Minibinder design review: a LysR family substrate-binding domain

The target was a LysR family substrate-binding domain-containing protein from an unclassified Neorhizobium.

Target sequence: AAMALAREAADGEAGELRLGFVSAALYRHLPRLLRRLRDELPGVRPYLFELSSNEQLAAISEGDLDIGFTHPPFGTGERLDILTFPDEKLIAVLPKDGGPDRVTLGELAARGLVLFPKEQGPATHARILDAFAAAGQEPQIVQEATRALTMLSLVSAGLGAALLPRSTQVLSFEGVRYASIADDRLPAFSLSAIARRRPRRAVIDKVWKVLAVVAAEATPGS

Starting binder sequence: MDIKIVLIIFKGKIREVIIFGAEGFNEEMKKEVKEIAEKAKSEKELRRLLNKFAAKHGLYWALR

This is the structural model for those sequences.
């Protein structure tokens, strides 16, 4: 359904650009690209589609998507331009209680975690729990949630603490505060932009150059 | 660029309209997005109307 709509929405227009994304791109890299497109390439008309990694790879292969923001791996049968953003660190989300800007894994474990379901990212999920175990902690997962706004709402209600990509801080949400995590063992998130390498519309090449600047300007997670 | 998320009900399902460039996004614009969702009879029409809304206000958008 989303792929058919992407095909229909952008068909035949020279300045139109079909962009796929996964949730991880939503809060930092995609907004930064869009700002630069507005400022530097105002004739570009982006159409944005949330698609799984596999859906993006298939759509790029078929010519139905111009640029994707997705996670590795990228398969071996497609000729892709790939631009990998710096890894993004996790940040803690806590109730707005006047507490410190920097917290330990022990403090987070004591509150219990609001965390994404294992099925959404088994390797990352395991690495998070392994980091807690290495710190001598076995946090209770008090609630599972898949969307950042849901996690922020649950944290604001006092159910526990969340771990989210640092870029989530762009979301303004009453009742929460953000804190850095005093521990290097937590996993980082990796995100890449992809496009088909073959001859492509000139607008894609122009946008790709802007995207390279966005990637170069991305600050490593603190 | 600021992001705002507007919850809509479309064909009986809760969806999110993500607005990029939302520095001046106000309650009137939020109401406009919700009215578009109530009026549209297909996802194609919803996207067409959201494109018009976004062009009118100089915004970008995505639908989850």
């Amino acid at each position: 359904a989303a792929m058919a709509l992407a095909r229909e929405a952008a068909d035949g227009e020279a300045g139109e650009l079909r962009l796929g994304f996964v949730s991880a791109a939503l809060y930092r890299h995609l907004p930064r690209l869009l700002r630069r497109l507005r400022d530097e390439l105002p004739g570009v008309r982006p159409y944005l589609f949330e698609l799984s990694s596999n859906e993006q790879l298939a759509a790029i292969s078929e010519g139905d998507l111009d640029i994707g923001f997705t996670h590795p791996p990228f398969g071996t049968g497609e000729r892709l331009d790939i631009l990998t953003f710096p890894d993004e660190k996790l940040i803690a989300v806590l109730p707005k209680d006047g507490g410190p800007d920097r917290v330990t894994l022990g403090e987070l474990a004591a509150r219990g975690l609001v965390l994404f379901p294992k099925e959404q990212g088994p390797a990352t999920h395991a690495r998070i729990l392994d980091a807690f175990a290495a710190a001598g902690q076995e946090p209770q997962i008090v609630q599972e949630a898949t969307r950042a706004l849901t996690m922020l709402s649950l944290v604001s209600a006092g159910l526990g603490a969340a771990l989210l990509p640092r870029s989530t801080q762009v979301l303004s949400f009453e009742g929460v505060r953000y804190a850095s995590i005093a521990d290097d063992r937590l996993p980082a998130f990796s995100l890449s932009a992809i496009a088909r390498r073959r001859p492509r519309r000139a607008v894609i090449d122009k946008v790709w150059k802007v995207l390279a600047v966005v990637a170069a300007e991305a600050t490593p997670g603190s | 660029m600021d992001i705002k998320i507007v919850l809509i009900i479309f064909k009986g399902k809760i969806r999110e309209v993500i607005i990029f460039g939302a520095e001046g996004f106000n309650e009137e614009m939020k109401k406009e997005v919700k009215e578009i969702a109530e009026k549209a009879k297909s996802e194609k029409e919803l996207r067409r109307l959201l494109n018009k809304f976004a062009a009118k206000h100089g915004l970008y958008w995505a639908l989850r």

All structures and binding effects described here were predicted by computation and are not experimental results.

Round 1. The binder received E43→I + W61→Y + R64→H. E43, in the second helix, had rested against target L5, while W61, in the third strand, had only grazed target L48. The terminal R64 had hydrogen-bonded to target S23, packed against L26 and formed a salt bridge with E50, despite the nearby positive charge of R147. Computed binding went down, and the starting design remained the parent sequence. The variant had no reliable binding pose. A shorter, mostly neutral histidine would probably give up the salt bridge, though the other edits may also have contributed.

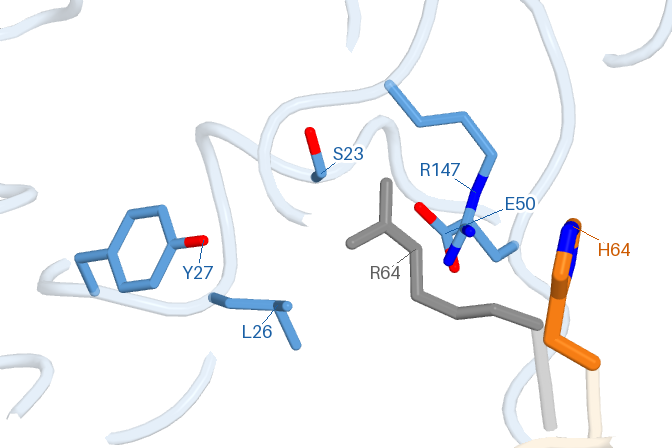
R64→H near target S23, L26, Y27, E50 and R147, with the old side chain in gray, the new one in orange and target residues in blue. Dashes in these pictures mark polar contacts in a single prediction; the discussion ignores those that don't recur across predictions.

Round 2. F20→V altered a second-strand residue whose ring had lain among target L26, L30, P31, L34 and L48. The edit was expected to reduce affinity sharply and was dropped. No convincing complex emerged. Valine is hydrophobic but much smaller, so it probably could not fill this broad nonpolar patch.

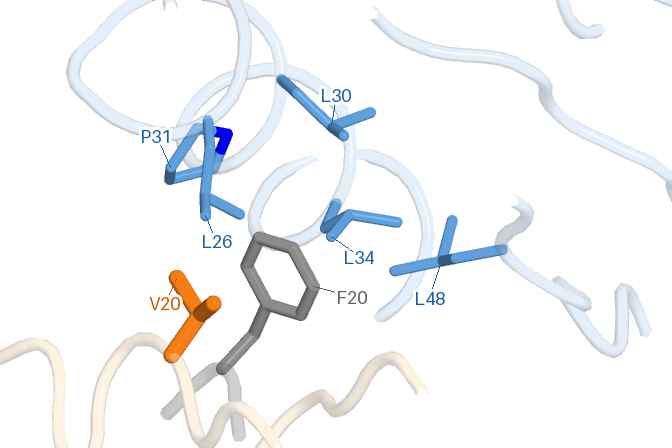
F20→V with target L26, L30, P31, L34 and L48.

Round 3. M1→A + F20→Y changed the same ring along with the N-terminal methionine, which had packed against target L34, R35 and R38. The pair ranked far worse than the parent sequence, and its position on the target was uncertain. Alanine lacks methionine's reach, and tyrosine brings a hydroxyl into nonpolar surroundings. Either could have been costly.

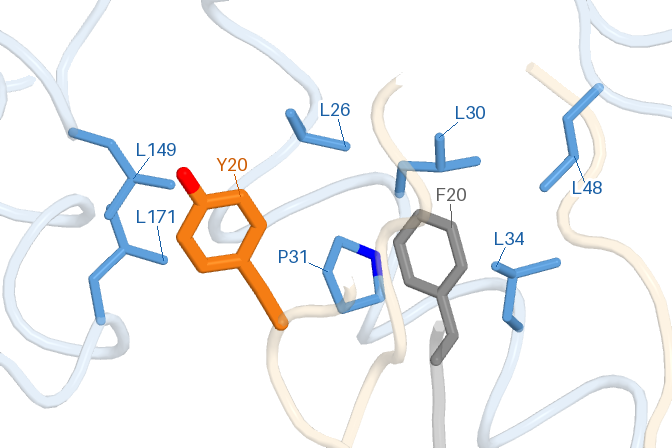
F20→Y overlaid on the earlier design's pose, among target L26, L30, P31, L34, L48, L149 and L171.

Round 4. N51→D replaced an amide with a carboxylate in the second helix, where N51 had packed against target Y47. Computed binding went up, and this variant became the parent sequence. D51 made only slight contact with Y47, so direct contacts did not explain the gain. A negative charge might have suited the neighborhood of target R45, but no salt bridge appeared in this model.

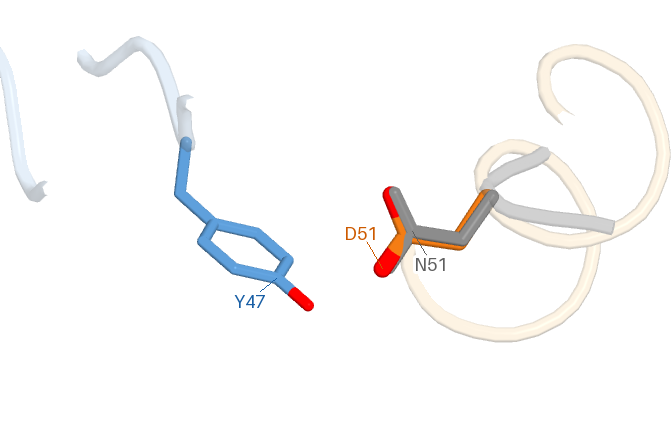
N51→D beside target Y47.

Round 5. The edits were L7→P + F20→Y + A55→R. Neither L7 in the first strand nor A55 in the second helix had held a lasting contact with the target, whereas F20 had occupied the leucine-rich patch. Predicted binding fell steeply, and none of the edits was kept. The binder could not be placed with confidence. Proline removes a backbone hydrogen-bond donor and may have disrupted the sheet, although its effect could not be separated from the others.

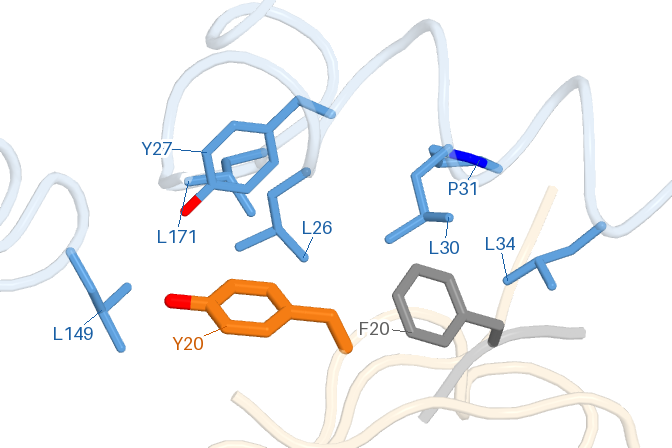
F20→Y superimposed on the earlier design's pose, with target L26, Y27, L30, P31, L34, L149 and L171.

Round 6. M1→L + R47→K + D51→A touched the N-terminus and the second helix. In the parent sequence, M1 had lain against target P31, L34, R35 and R38, R47 had packed on target F49, and D51 had brushed target Y47. The combination ranked much worse and was discarded. It gave no dependable pose. Removing the aspartate that had just helped was one plausible cause, and losing arginine's flat guanidinium group or methionine's flexibility could have added to it.

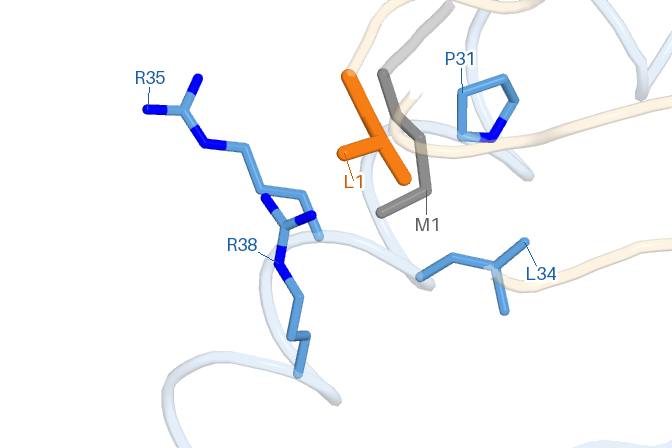
M1→L with target P31, L34, R35 and R38.

Round 7. G21→F put an aromatic ring in the loop after the second strand, where glycine had made no consistent target contact. Computed binding dropped a long way, so the parent sequence stood. The new ring packed against target L34, R35 and R38, while binder M1 lost its contacts with L34 and R38. The ring thus seemed to compete for surface already covered, and replacing a flexible glycine may also have strained this version of the loop.

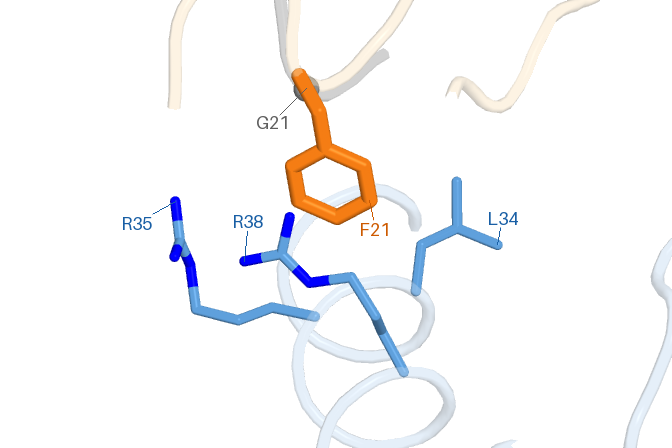
G21→F with target L34, R35 and R38.

Round 8. F20→Y was tried alone, adding a hydroxyl to the ring that had sat among target L26, L30, P31, L34 and L48. It was expected to reduce affinity greatly and was not retained. No trustworthy pose was found. With the rest of the binder unchanged, the slightly longer ring may have been unable to settle where its hydroxyl had a partner.

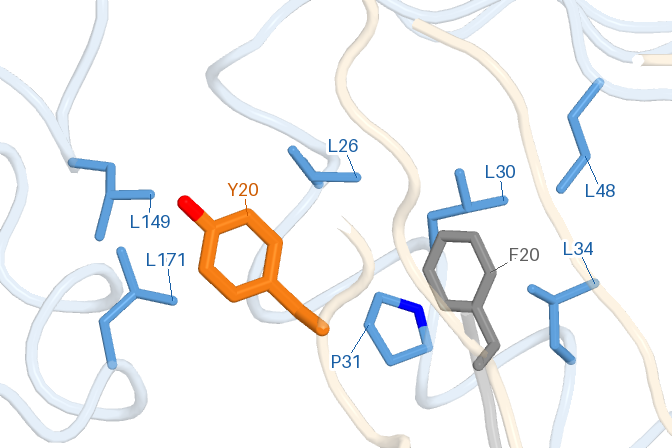
F20→Y laid over the earlier design's pose, near target L26, L30, P31, L34, L48, L149 and L171.

Round 9. E38→K reversed a charge in the binder's first helix, at a position with no persistent target contact. The variant ranked worse and was set aside. K38 did not engage the target either, but binder R47 lost its packing against target F49. Any effect was presumably indirect, perhaps through helix positioning or added positive charge facing an arginine-rich site.

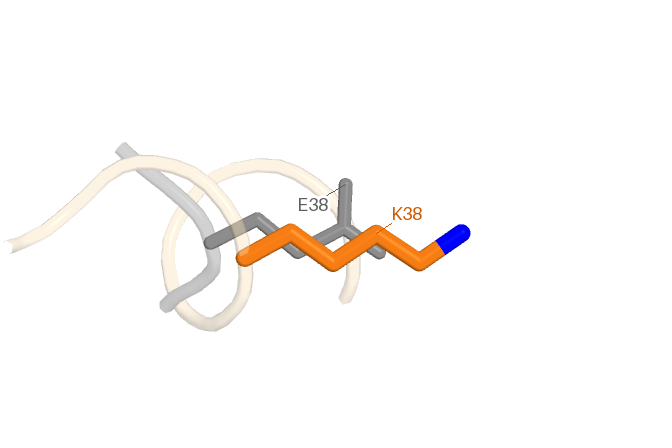
E38→K, with no target residue close enough to be shown.

Round 10. M1→I + I3→M + E16→L came next. M1 had covered target P31, L34, R35 and R38, and I3, in the first strand, had packed against target Y27 and P31. E16, in the second strand, had been in marginal contact with target R147, its salt-bridge partner in the starting design. Computed binding went far down, leaving the parent sequence as it was. The binding mode was unresolved. Reshaping the N-terminal side chains could have spoiled their fit, and leucine could not pair with an arginine's charge.

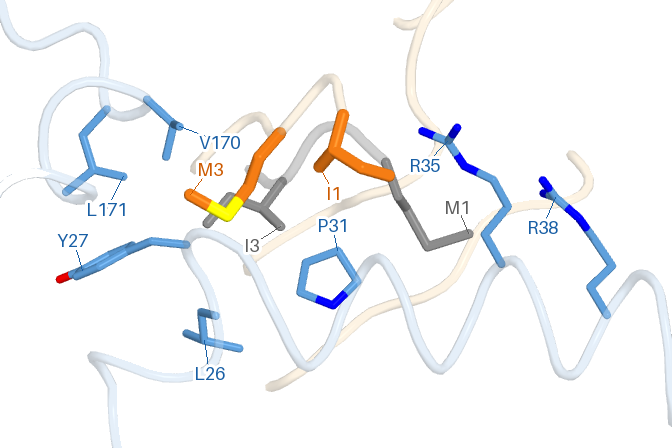
M1→I + I3→M near target L26, Y27, P31, R35, R38, V170 and L171.

Round 11. In E16→Y + R47→K + A62→V, the outgoing E16 had skimmed target R147, R47 had leaned on target F49, and A62, in the third strand, had packed against target F21 and L48. The set ranked far below the parent sequence and was abandoned. No well-defined complex was predicted. Valine may have been too bulky where alanine already reached the target, but the lost carboxylate and guanidinium were also candidates.

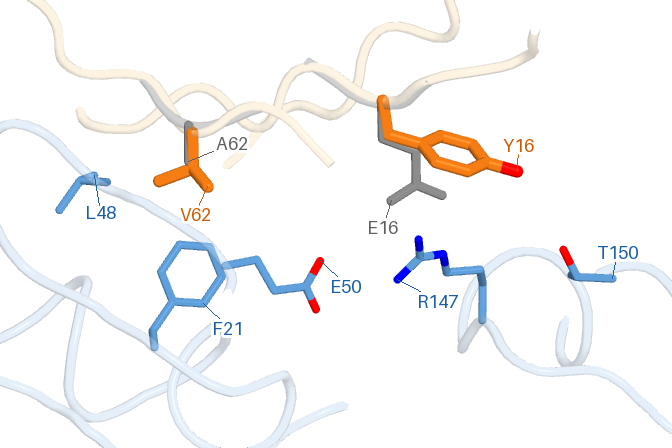
A62→V + E16→Y overlaid on the earlier design's pose, with target F21, L48, E50, R147 and T150.

Round 12. M1→E placed a negative charge where methionine had packed against target P31, L34, R35 and R38. A large reduction in affinity was predicted, and methionine stayed. The variant had no reliable pose. Although the arginines might seem to invite an acid, this position probably depended more on nonpolar packing against the proline, the leucine and the arginines' aliphatic stems.

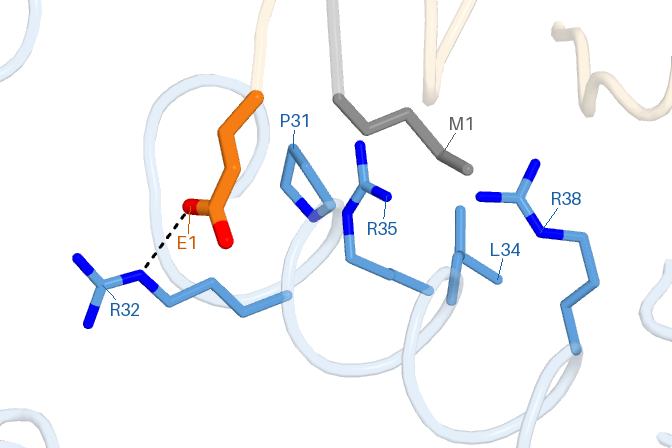
M1→E with target P31, R32, L34, R35 and R38.

Round 13. F20→Y + W61→F changed aromatic residues in the second and third strands. F20 had filled the patch of target L26, L30, P31, L34 and L48, and W61 had made glancing contact with L48. Together the edits were expected to enhance affinity, and both entered the parent sequence. Y20 hydrogen-bonded to the backbone of target L26 and packed against L26, P31 and L34, while F61 still only grazed L48. Since F20→Y alone had ranked far worse on the same parent in round 8, W61→F made the difference in the presence of tyrosine. The smaller ring may have let the sheet adjust so that the hydroxyl found its partner. W61→F was not tested alone.

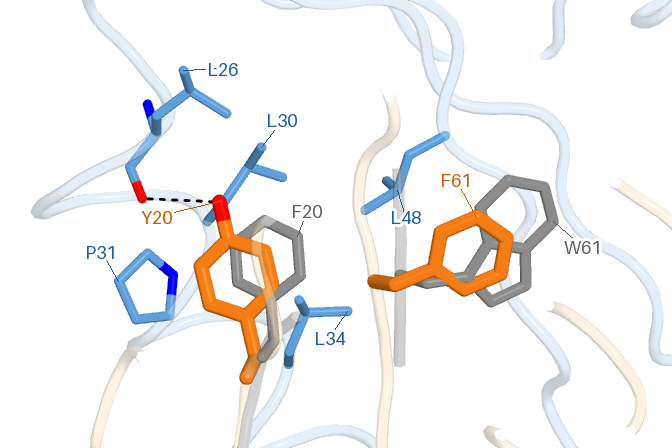
F20→Y + W61→F with target L26, L30, P31, L34 and L48.

Round 14. G21→F + A62→V enlarged two small residues. Binder G21 now lay just within reach of target R38, and A62 sat against target F21 and L48. Computed binding declined heavily, and neither edit was adopted. With no credible pose to inspect, crowding at either site was only a possibility.

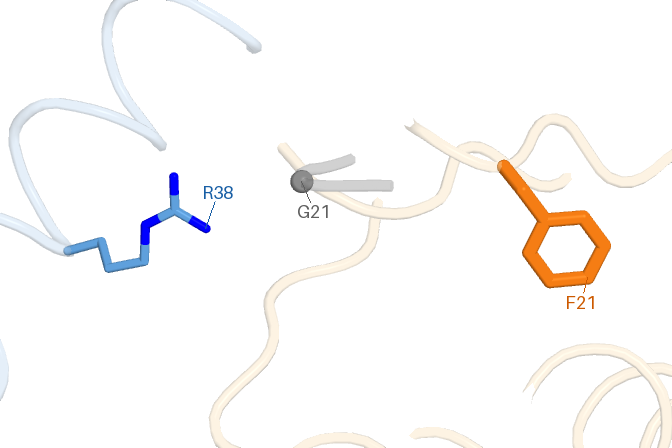
G21→F superimposed on the earlier design's pose, beside target R38.

Round 15. G21→F was applied by itself to the parent sequence carrying Y20 and F61, again replacing the glycine that lightly touched target R38. It ranked far worse and was dropped. The pose was again uncertain. The ring alone could therefore account for a large loss in round 14, which left the effect of A62→V open. The loop, as it stood, apparently accommodated phenylalanine poorly.

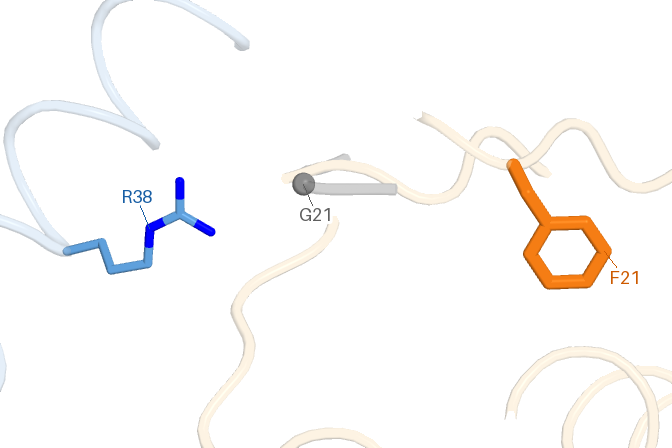
G21→F laid over the earlier design's pose, next to target R38.

Round 16. The edits were G21→F + F25→L + A55→R. G21 had been at the fringe of target R38, while F25, in the same loop, and A55, in the second helix, had lacked stable target contacts. Computed binding rose, and the variant became the parent sequence. Binder F21 packed against target L34, R35 and R38, and L25 stayed off the interface. R55 hydrogen-bonded to target Y47 and packed against R45 despite their like charges. Binder D51 gained a salt bridge with R45, Y60 gained packing against it, and E16 regained its salt bridge with target R147. Meanwhile, M1 lost target L34, and Y20 lost its packing against L26 but kept the hydrogen bond. The smaller L25 may have given the loop room for the ring, and D51 may have offset the repulsion between the arginines, but the gain could not be assigned to one edit.

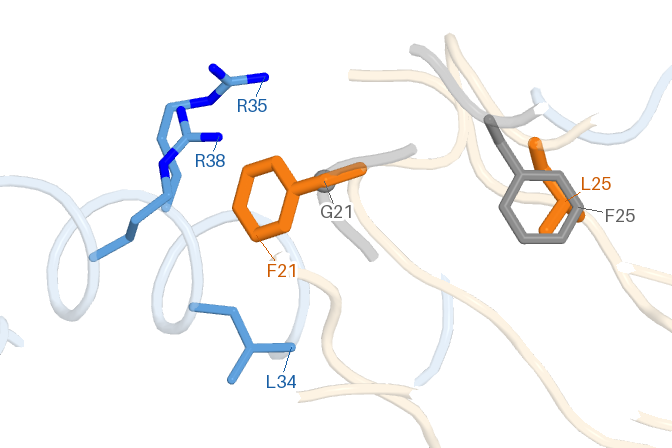
G21→F + F25→L with target L34, R35 and R38.

The round 16 design was the best overall and ranked far better than the start, with a confidently predicted interface. It carried F20→Y + G21→F + F25→L + N51→D + A55→R + W61→F.

Final binder sequence: MDIKIVLIIFKGKIREVIIYFAEGLNEEMKKEVKEIAEKAKSEKELRRLLDKFARKHGLYFALR

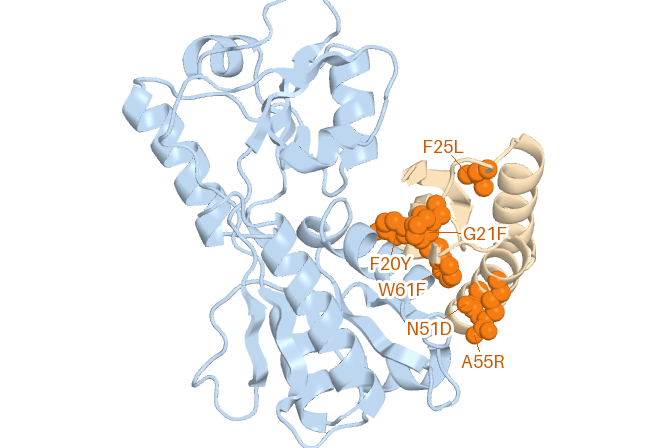
The final complex, with the target in pale blue, the binder in pale orange and side chains that differ from the start as orange spheres.

For this target, the predictions favored broad nonpolar coverage of L26, Y27, P31, L34 and L149. On the binder, that meant methionine at position 1, aliphatic residues at 3, 5, 7 and 18, and an aromatic ring at 20. Binder Y60 and F21 covered target L34 and R38, while the small A62 fitted against target F21 and L48. Around this core, the best model paired binder E16 with target R147, D51 with R45 and R64 with E50, and placed binder R47 and R55 against target F49 and Y47, respectively.

The predictions argued against valine at binder position 20, glutamate at 1 and lysine at 38. Proline at 7, lysine at 47, valine at 62, histidine at 64 and uncharged residues at 16 appeared only in losing combinations, so the case against them was weaker. Tyrosine at 20 was favored only alongside F61, and phenylalanine at 21 only in the design that also had L25 and R55. Each ranked far worse as a lone edit, so these residues are best carried over with their companions.